Researcher: How does a nanobody grip a site that mixes flexible, positively charged side chains with an exposed tyrosine and small nonpolar patches? The target is a helix-turn-helix domain-containing protein from Bifidobacterium.

Target sequence: MSTAVIGSEPYISDDDVVSRMPGMTKGNLAQLRYTGKGPKFYKPSPRVVLYKWSDVQAWIEGHAQMRTR

Starting nanobody: QVQLQESGGGLVQAGGSLRLSCAASGTTFNIDAMGWYRQAPGKERELVAGITSDGATFYADSVKGRFTISRDNAKNTVYLQMNSLKPEDTAVYYCAVSDFYDMLDPSDIDYWGQGTQVTVSS

A model of the two together, with the target as the first chain:
Amino acid sequence: MSTAVIGSEPYISDDDVVSRMPGMTKGNLAQLRYTGKGPKFYKPSPRVVLYKWSDVQAWIEGHAQMRTR
Amino acid sequence: QVQLQESGGGLVQAGGSLRLSCAASGTTFNIDAMGWYRQAPGKERELVAGITSDGATFYADSVKGRFTISRDNAKNTVYLQMNSLKPEDTAVYYCAVSDFYDMLDPSDIDYWGQGTQVTVSS
């Protein structure tokens, strides 16, 4: 059984998201949290923001496009 | 410990402009987000605009296109240019700073200014 979290997937920080996603910055990720247009995130307490990488990937794939207009 | 010095508030007619500034001084942590909240009588304190150290900006929908936030990282100073002011912009404006890359919730704010009154007459 996975041990880092009780579920099947560990939580990661916004720093981890930024390091794994080309072109993303901490500021832009924060803007996405503010507008509600970014990946699902978890805020269990003040000054704590967590993600699951699978949710970030789903968000990226939800923006798949075949043209720029 | 961070000290905040706010300036620029006052009385202005509708359609006018004001420029707020807030200088943060202190030695003990990075300032990752700076910005402004406001509180009108009988209302909760709410975010107006914020800016992160990497330059990302946040605006309440009610001020988009009228207000512009900027910061000088070397001086740890945040500025709010308020144009096309409306009577509903009347409030006490509070400088807010944090070492957290978010200003979504007042509970994320580390330090508050004492507040400066902005009054917009019709």

Modeller: It has to pair with the charges it covers while fitting the surface between them. The structures and binding effects described here are plausible, but all are computed rather than measured. Numbering runs sequentially along each chain, without an antibody scheme. Residues mentioned up to 49 are the target's, apart from the binder's framework L47. Positions 52 to 59 lie in the binder's CDR2 loop, and 98 to 110 in its CDR3.

Researcher: Each trial is compared with the best so far, the working design. The first makes the swaps A56I and S107P. Binder A56 rests against target G27 and Q31, and S107 against P46. What happens?

Modeller: The pair is predicted to impair binding. I56 additionally reaches N28 and P107 stays on P46, but binder D54 loses its hydrogen bond to the G27 backbone. The branched isoleucine may nudge CDR2 out of position.

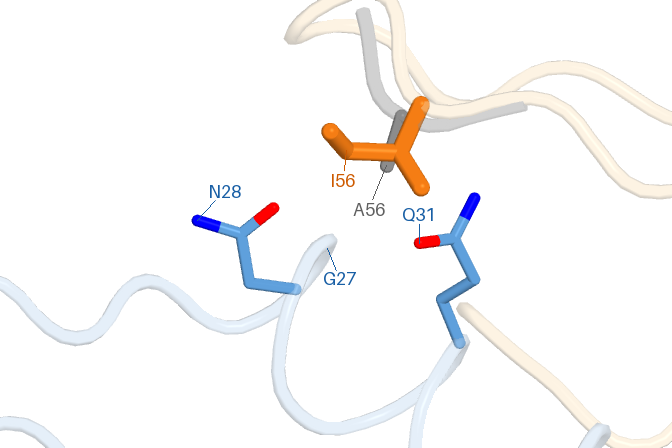
A56I beside target G27, N28 and Q31, with the old side chain gray, the new one orange and target residues blue. Throughout, dashed lines are the polar contacts of just the one model drawn; the discussion ignores those that don't recur across predictions.

Researcher: What about F58M with D105E? F58 lies against target A30, Q31 and Y34, while D105 has no lasting partner.

Modeller: Predicted affinity is higher, and this becomes the working design. M58 keeps Q31 and Y34 but leaves A30, and E105 just reaches K43. Binder T52, D102 and L104 gain packing against G27, R33 and F41, respectively. Flexible methionine may let its neighbours settle, while the longer acid may approach the lysine more easily.

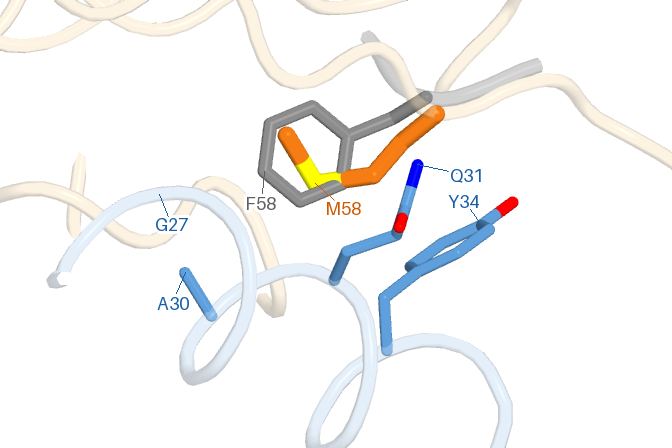
F58M with target G27, A30, Q31 and Y34.

Researcher: Next come T57Y and Y59V. The backbone of T57 hydrogen-bonds to target Q31, and Y59 grazes Y34.

Modeller: Together they are predicted to be harmful. Both contacts survive, as a backbone bond often does when its side chain changes, though binder D102 stops packing against R33. The local contacts do not explain the decline.

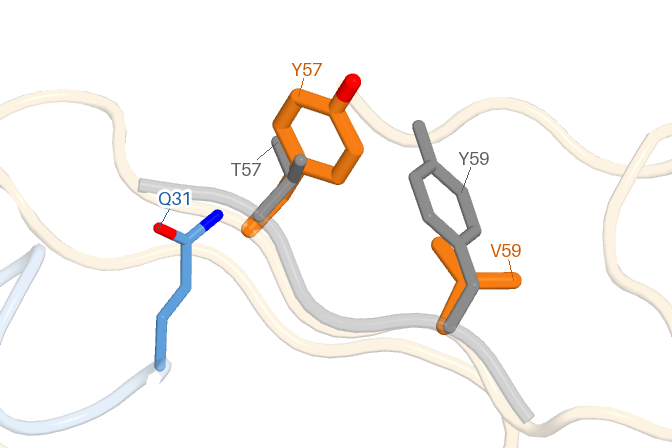
T57Y and Y59V near target Q31.

Researcher: And L104M with D108E? L104 touches target Y34 and F41. D108 forms a salt bridge with K43 and a hydrogen bond to the R47 backbone.

Modeller: These swaps are predicted to be harmless but bring no clear gain, so the working design stays. M104 keeps only Y34, E108 still engages K43 and R47, and a little packing is lost elsewhere. Preserving the nonpolar and acidic characters may be enough here.

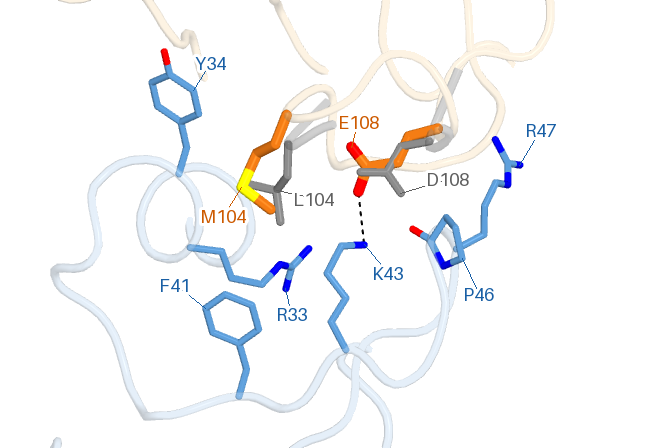
L104M and D108E among target R33, Y34, F41, K43, P46 and R47.

Researcher: How do Y101W and S107G fare? Y101 sits against target K26 and G27, and S107 against P46.

Modeller: They are predicted to stabilize the complex, and both are carried forward. W101 covers the same residues, G107 lightly brushes P46 and R47, and binder E105 now forms a salt bridge with K43 and touches P46. The broader ring may suit the surface exposed at G27, which has no side chain, while glycine at 107 may let CDR3 bend toward the lysine.

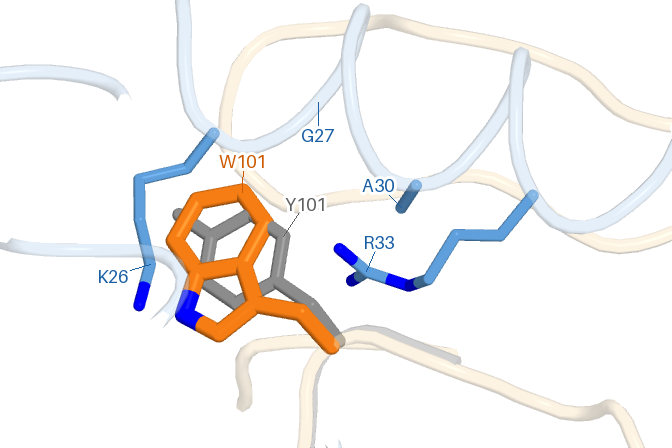
Y101W with target K26, G27, A30 and R33.

Researcher: Suppose M58F and G107S restore two starting residues. M58 currently contacts target Q31 and Y34, and G107 skims P46 and R47.

Modeller: Predicted affinity is much lower. F58 regains A30 and S107 rests on P46, but the salt bridge from E105 to K43 disappears, along with packing by T52 on G27 and F100 on V48. Closer contact at the swapped positions seems to cost interactions elsewhere, though either swap could be responsible.

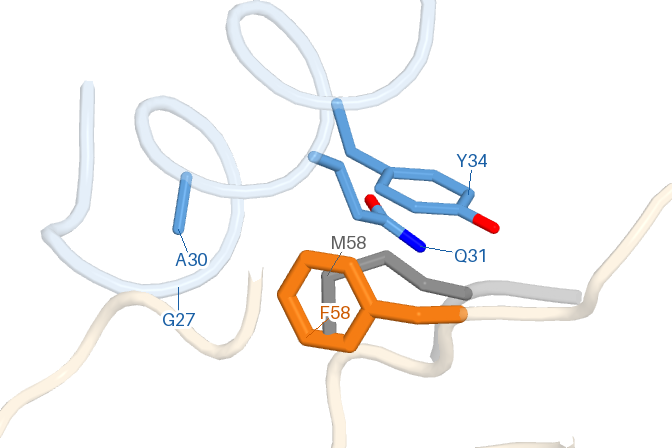
M58F beside target G27, A30, Q31 and Y34.

Researcher: Another trial combines D54Y, M58V and D102L. D54 hydrogen-bonds to the target's G27 backbone, M58 lies on Q31 and Y34, and D102 forms a salt bridge with R33.

Modeller: The combination is predicted to impair binding severely. No reliable bound arrangement emerges, so the new contacts are unknown. Leucine cannot replace an acid in a salt bridge, which is one plausible cost.

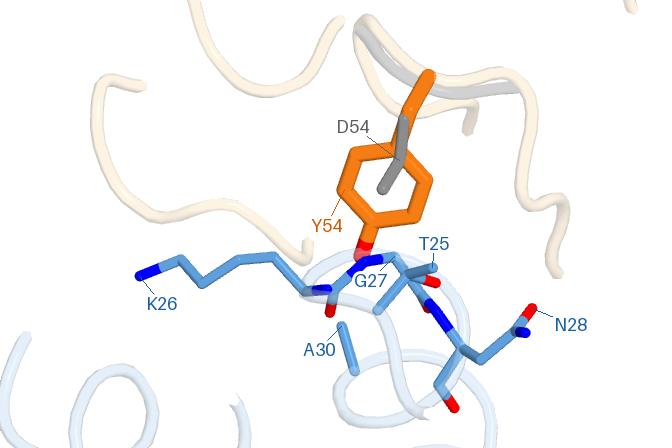
D54Y, with the variant laid onto the earlier design's pose, near target T25, K26, G27, N28 and A30.

Researcher: What follows from T52F, Y59M and L104S? T52 touches target G27, the Y59 backbone hydrogen-bonds to Y34, and L104 now contacts R33, Y34, F41 and K43.

Modeller: This set is predicted to improve binding and enters the working design. F52 spans G27 and A30, while M59 only grazes Y34 and S104 only grazes K43. Binder D54 gains a hydrogen bond to T25, and the W101 backbone gains one to R33. A ring against the helix and these new bonds may outweigh the packing given up.

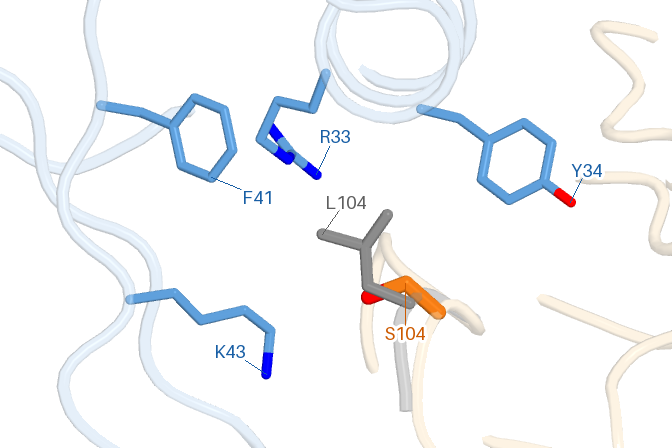
L104S with target R33, Y34, F41 and K43.

Researcher: Then consider F100W and S104Y. F100 lies across target R47, V48 and V49, and S104 has that faint contact with K43.

Modeller: They are predicted to destabilize the complex greatly. W100 keeps the same partners and Y104 leans against K43, so the contacts offer no clear explanation. The added bulk may be hard to accommodate.

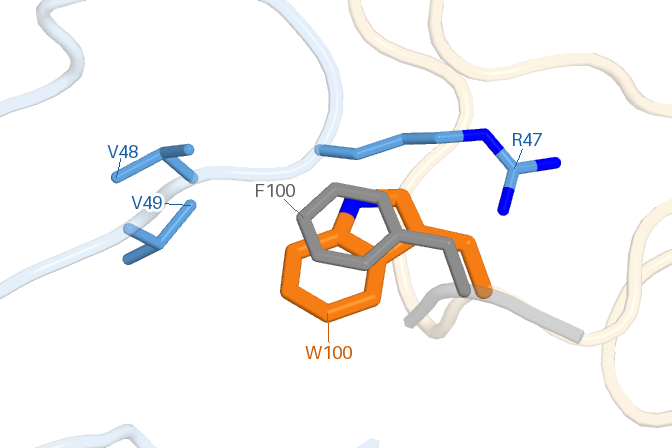
F100W against target R47, V48 and V49.

Researcher: What if F100W comes with W101Y instead? F100 covers target R47 through V49, while W101 covers K26 and G27 and bonds through its backbone to R33.

Modeller: This pairing is predicted to be very harmful. Both rings retain their partners, and binder A56 gains N28, which leaves the drop unexplained. Exact ring size and shape may matter at these positions.

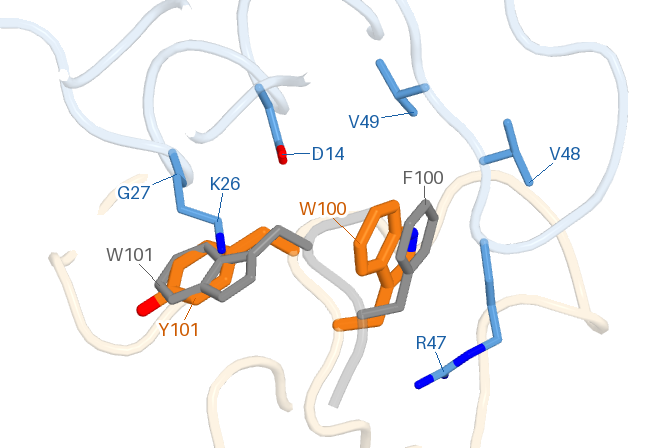
W101Y and F100W with target D14, K26, G27, R47, V48 and V49.

Researcher: Take T57L, M59I and W101E. The T57 backbone bonds to target Q31, M59 brushes Y34, and W101 engages K26, G27 and R33.

Modeller: Predicted affinity is far lower. The contacts at 57 and 59 persist, but E101 keeps only packing against K26, with no salt bridge, and binder F100 loses V48 and V49. Removing the large ring probably unsettles the neighbouring part of CDR3 too.

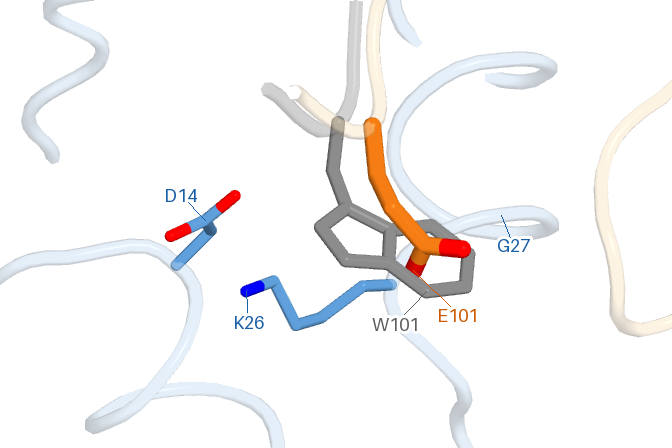
W101E near target D14, K26 and G27.

Researcher: How about F100V and D108E? F100 spans target R47 through V49, and D108 pairs with K43 and hydrogen-bonds with R47.

Modeller: The swaps are predicted to destabilize the complex. V100 reaches only R47, while E108 keeps its salt bridge and adds P46. Hydrogen bonds from D54 to T25 and from S98 to R47 are lost. Since D108E appears tolerated alongside L104M, the smaller side chain at 100 is the likelier cause.

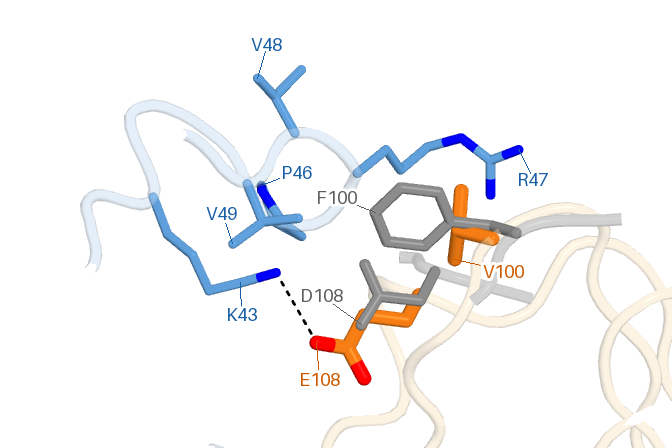
D108E and F100V with target K43, P46, R47, V48 and V49.

Researcher: Now D54H, S98T and D102G. D54 hydrogen-bonds to target T25 and the G27 backbone, S98 bonds to R47, and D102 pairs with R33.

Modeller: That trio is predicted to be harmful. H54 holds G27 but loses T25, T98 preserves its bond, and G102 has no lasting contact. Packing shifts elsewhere, with binder L47 leaving Y34. Removing two acids probably suits this basic site poorly.

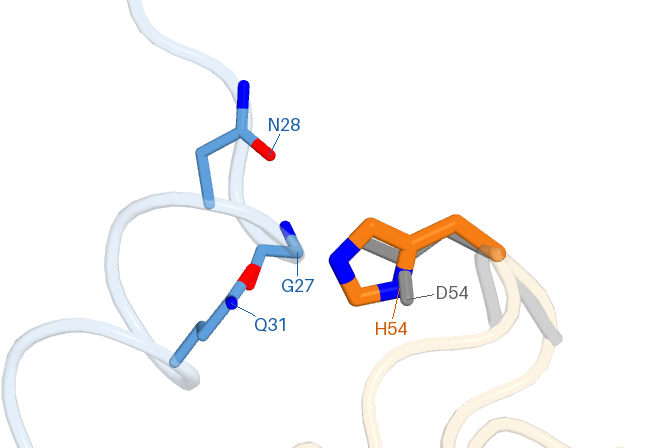
D54H, with the old binder laid onto the new pose, beside target G27, N28 and Q31.

Researcher: What do S98L and W101Y do? S98 hydrogen-bonds to target R47, and W101 meets K26, G27 and R33.

Modeller: They are predicted to impair binding sharply, and the binder cannot be placed with confidence. Leucine lacks serine's hydroxyl and tyrosine offers less surface than tryptophan, so both sides of the site may suffer.

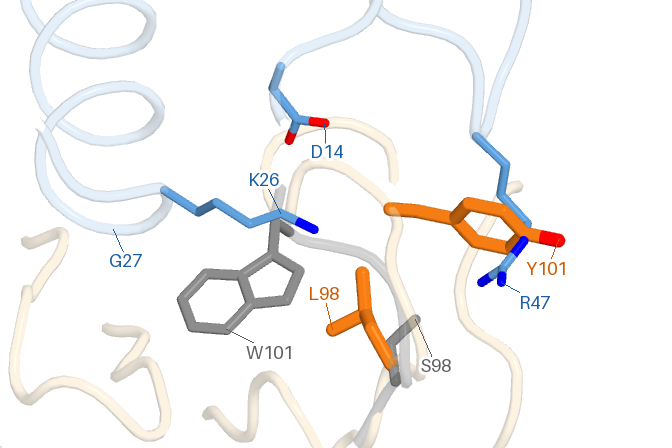
W101Y and S98L, with the variant laid onto the earlier design's pose, near target D14, K26, G27 and R47.

Researcher: And W101L with S104Y? The W101 ring rests on target K26 and G27, while S104 skims K43.

Modeller: The result is a much lower predicted affinity. L101 keeps K26 and the backbone bond to R33 but loses G27, and Y104 presses against K43. Binder S98 loses R47, and F100 loses V48. Leucine may be a poor substitute for a flat ring, though S104Y could share the blame.

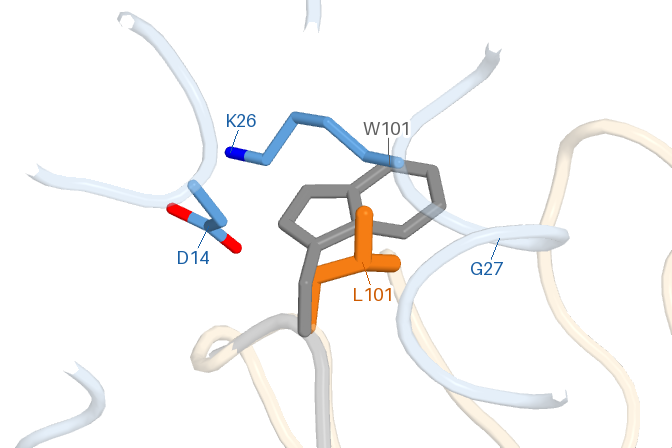
W101L beside target D14, K26 and G27.

Researcher: Consider S98V, F100Q and W101E. S98 bonds to target R47, F100 covers R47 through V49, and W101 contacts K26, G27 and R33.

Modeller: These are predicted to destabilize the complex severely, leaving no trustworthy pose to inspect. Replacing both rings with polar side chains probably removes much of the nonpolar contact, and valine has no hydroxyl to offer R47.

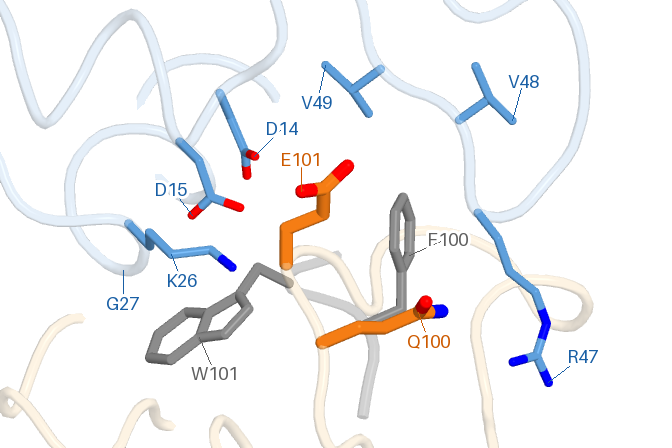
W101E and F100Q with target D14, D15, K26, G27, R47, V48 and V49.

Researcher: In CDR2, what about F52I and D54V? F52 lies on target G27 and A30, and D54 bonds to T25 and G27.

Modeller: The pair is predicted to be highly harmful, and the binder's placement is too uncertain to assign contacts. Valine cannot make aspartate's side-chain hydrogen bonds, and isoleucine may fit the helix less well than a ring.

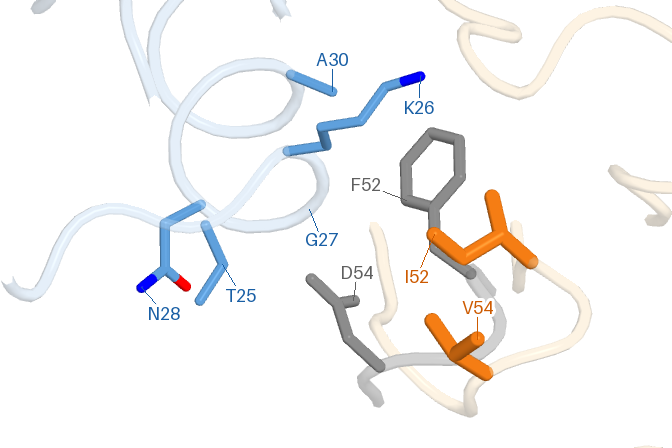
D54V and F52I near target T25, K26, G27, N28 and A30.

Researcher: How do M59F and F100E compare? M59 lightly touches target Y34, and F100 sits across R47, V48 and V49.

Modeller: They are predicted to impair binding greatly. F59 still just grazes Y34, while E100 scarcely reaches R47 and leaves both valines. Binder S98 and the D108 backbone also lose hydrogen bonds to R47. Despite the nearby arginine, position 100 seems to need nonpolar packing more than charge.

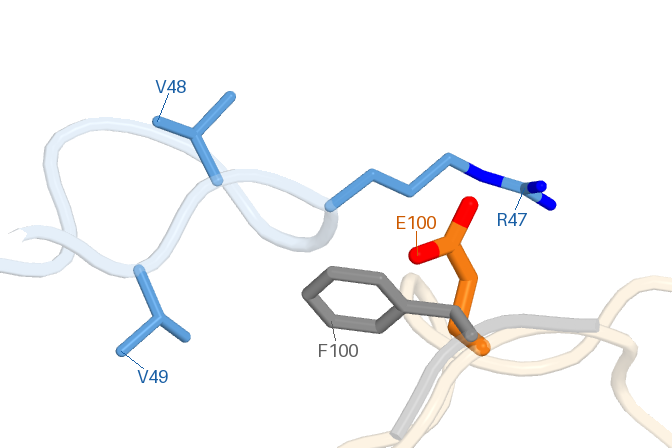
F100E with target R47, V48 and V49.

Researcher: What happens with D54S and E105D? D54 hydrogen-bonds to target T25 and G27, and E105 pairs with K43 while touching P46.

Modeller: Predicted affinity is far lower. S54 loses both hydrogen bonds and only brushes G27, while D105 keeps P46 but loses the salt bridge. Both replacements are shorter, which suggests that reach matters even where charge is preserved.

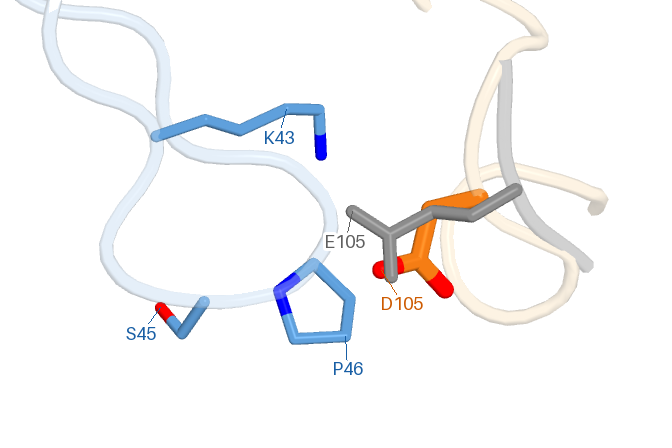
E105D beside target K43, S45 and P46.

Researcher: Which design comes out best overall?

Modeller: The one carrying T52F, F58M, Y59M, Y101W, L104S, D105E and S107G. Its predicted affinity is much higher than the starting nanobody's, and its interface is modelled with confidence.

Final nanobody: QVQLQESGGGLVQAGGSLRLSCAASGTTFNIDAMGWYRQAPGKERELVAGIFSDGATMMADSVKGRFTISRDNAKNTVYLQMNSLKPEDTAVYYCAVSDFWDMSEPGDIDYWGQGTQVTVSS

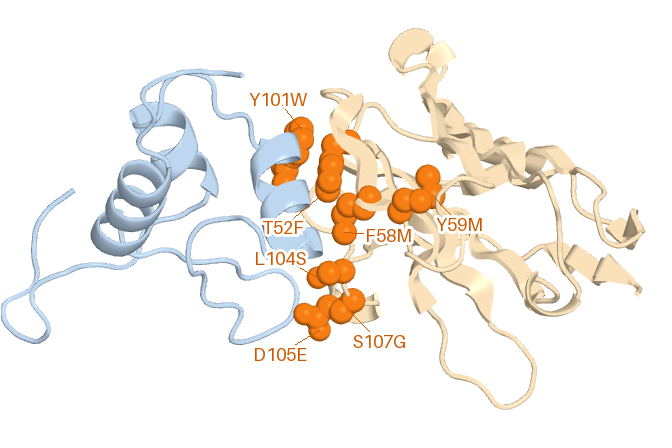
The whole final complex, with the target pale blue, the binder pale orange and side chains that differ from the start as orange spheres.

Researcher: So what does this target want from a binder?

Modeller: The predictions favor aromatic packing supported by well-placed acids. Binder F52 and W101 cover the helix around target G27, and F100 covers the loop from R47 to V49. Among the acids, D102 pairs with R33, E105 and D108 with K43, and D99 and D110 with R47. D54 hydrogen-bonds to T25 and G27, S98 to R47, and the T57 backbone to Q31. Flexible M58 and framework L47 meet target Y34, and the favored design has small residues at 104 and 107.

Because the swaps come in groups, individual preferences remain inferences. Still, the predictions argue against replacing the rings at 52, 100 and 101, removing the acids at 54 and 102, shortening E105, or placing a bulky aromatic at 58 or 104. Even on this basic surface, they favor acids where those can reach a partner, and rings where there is surface to cover.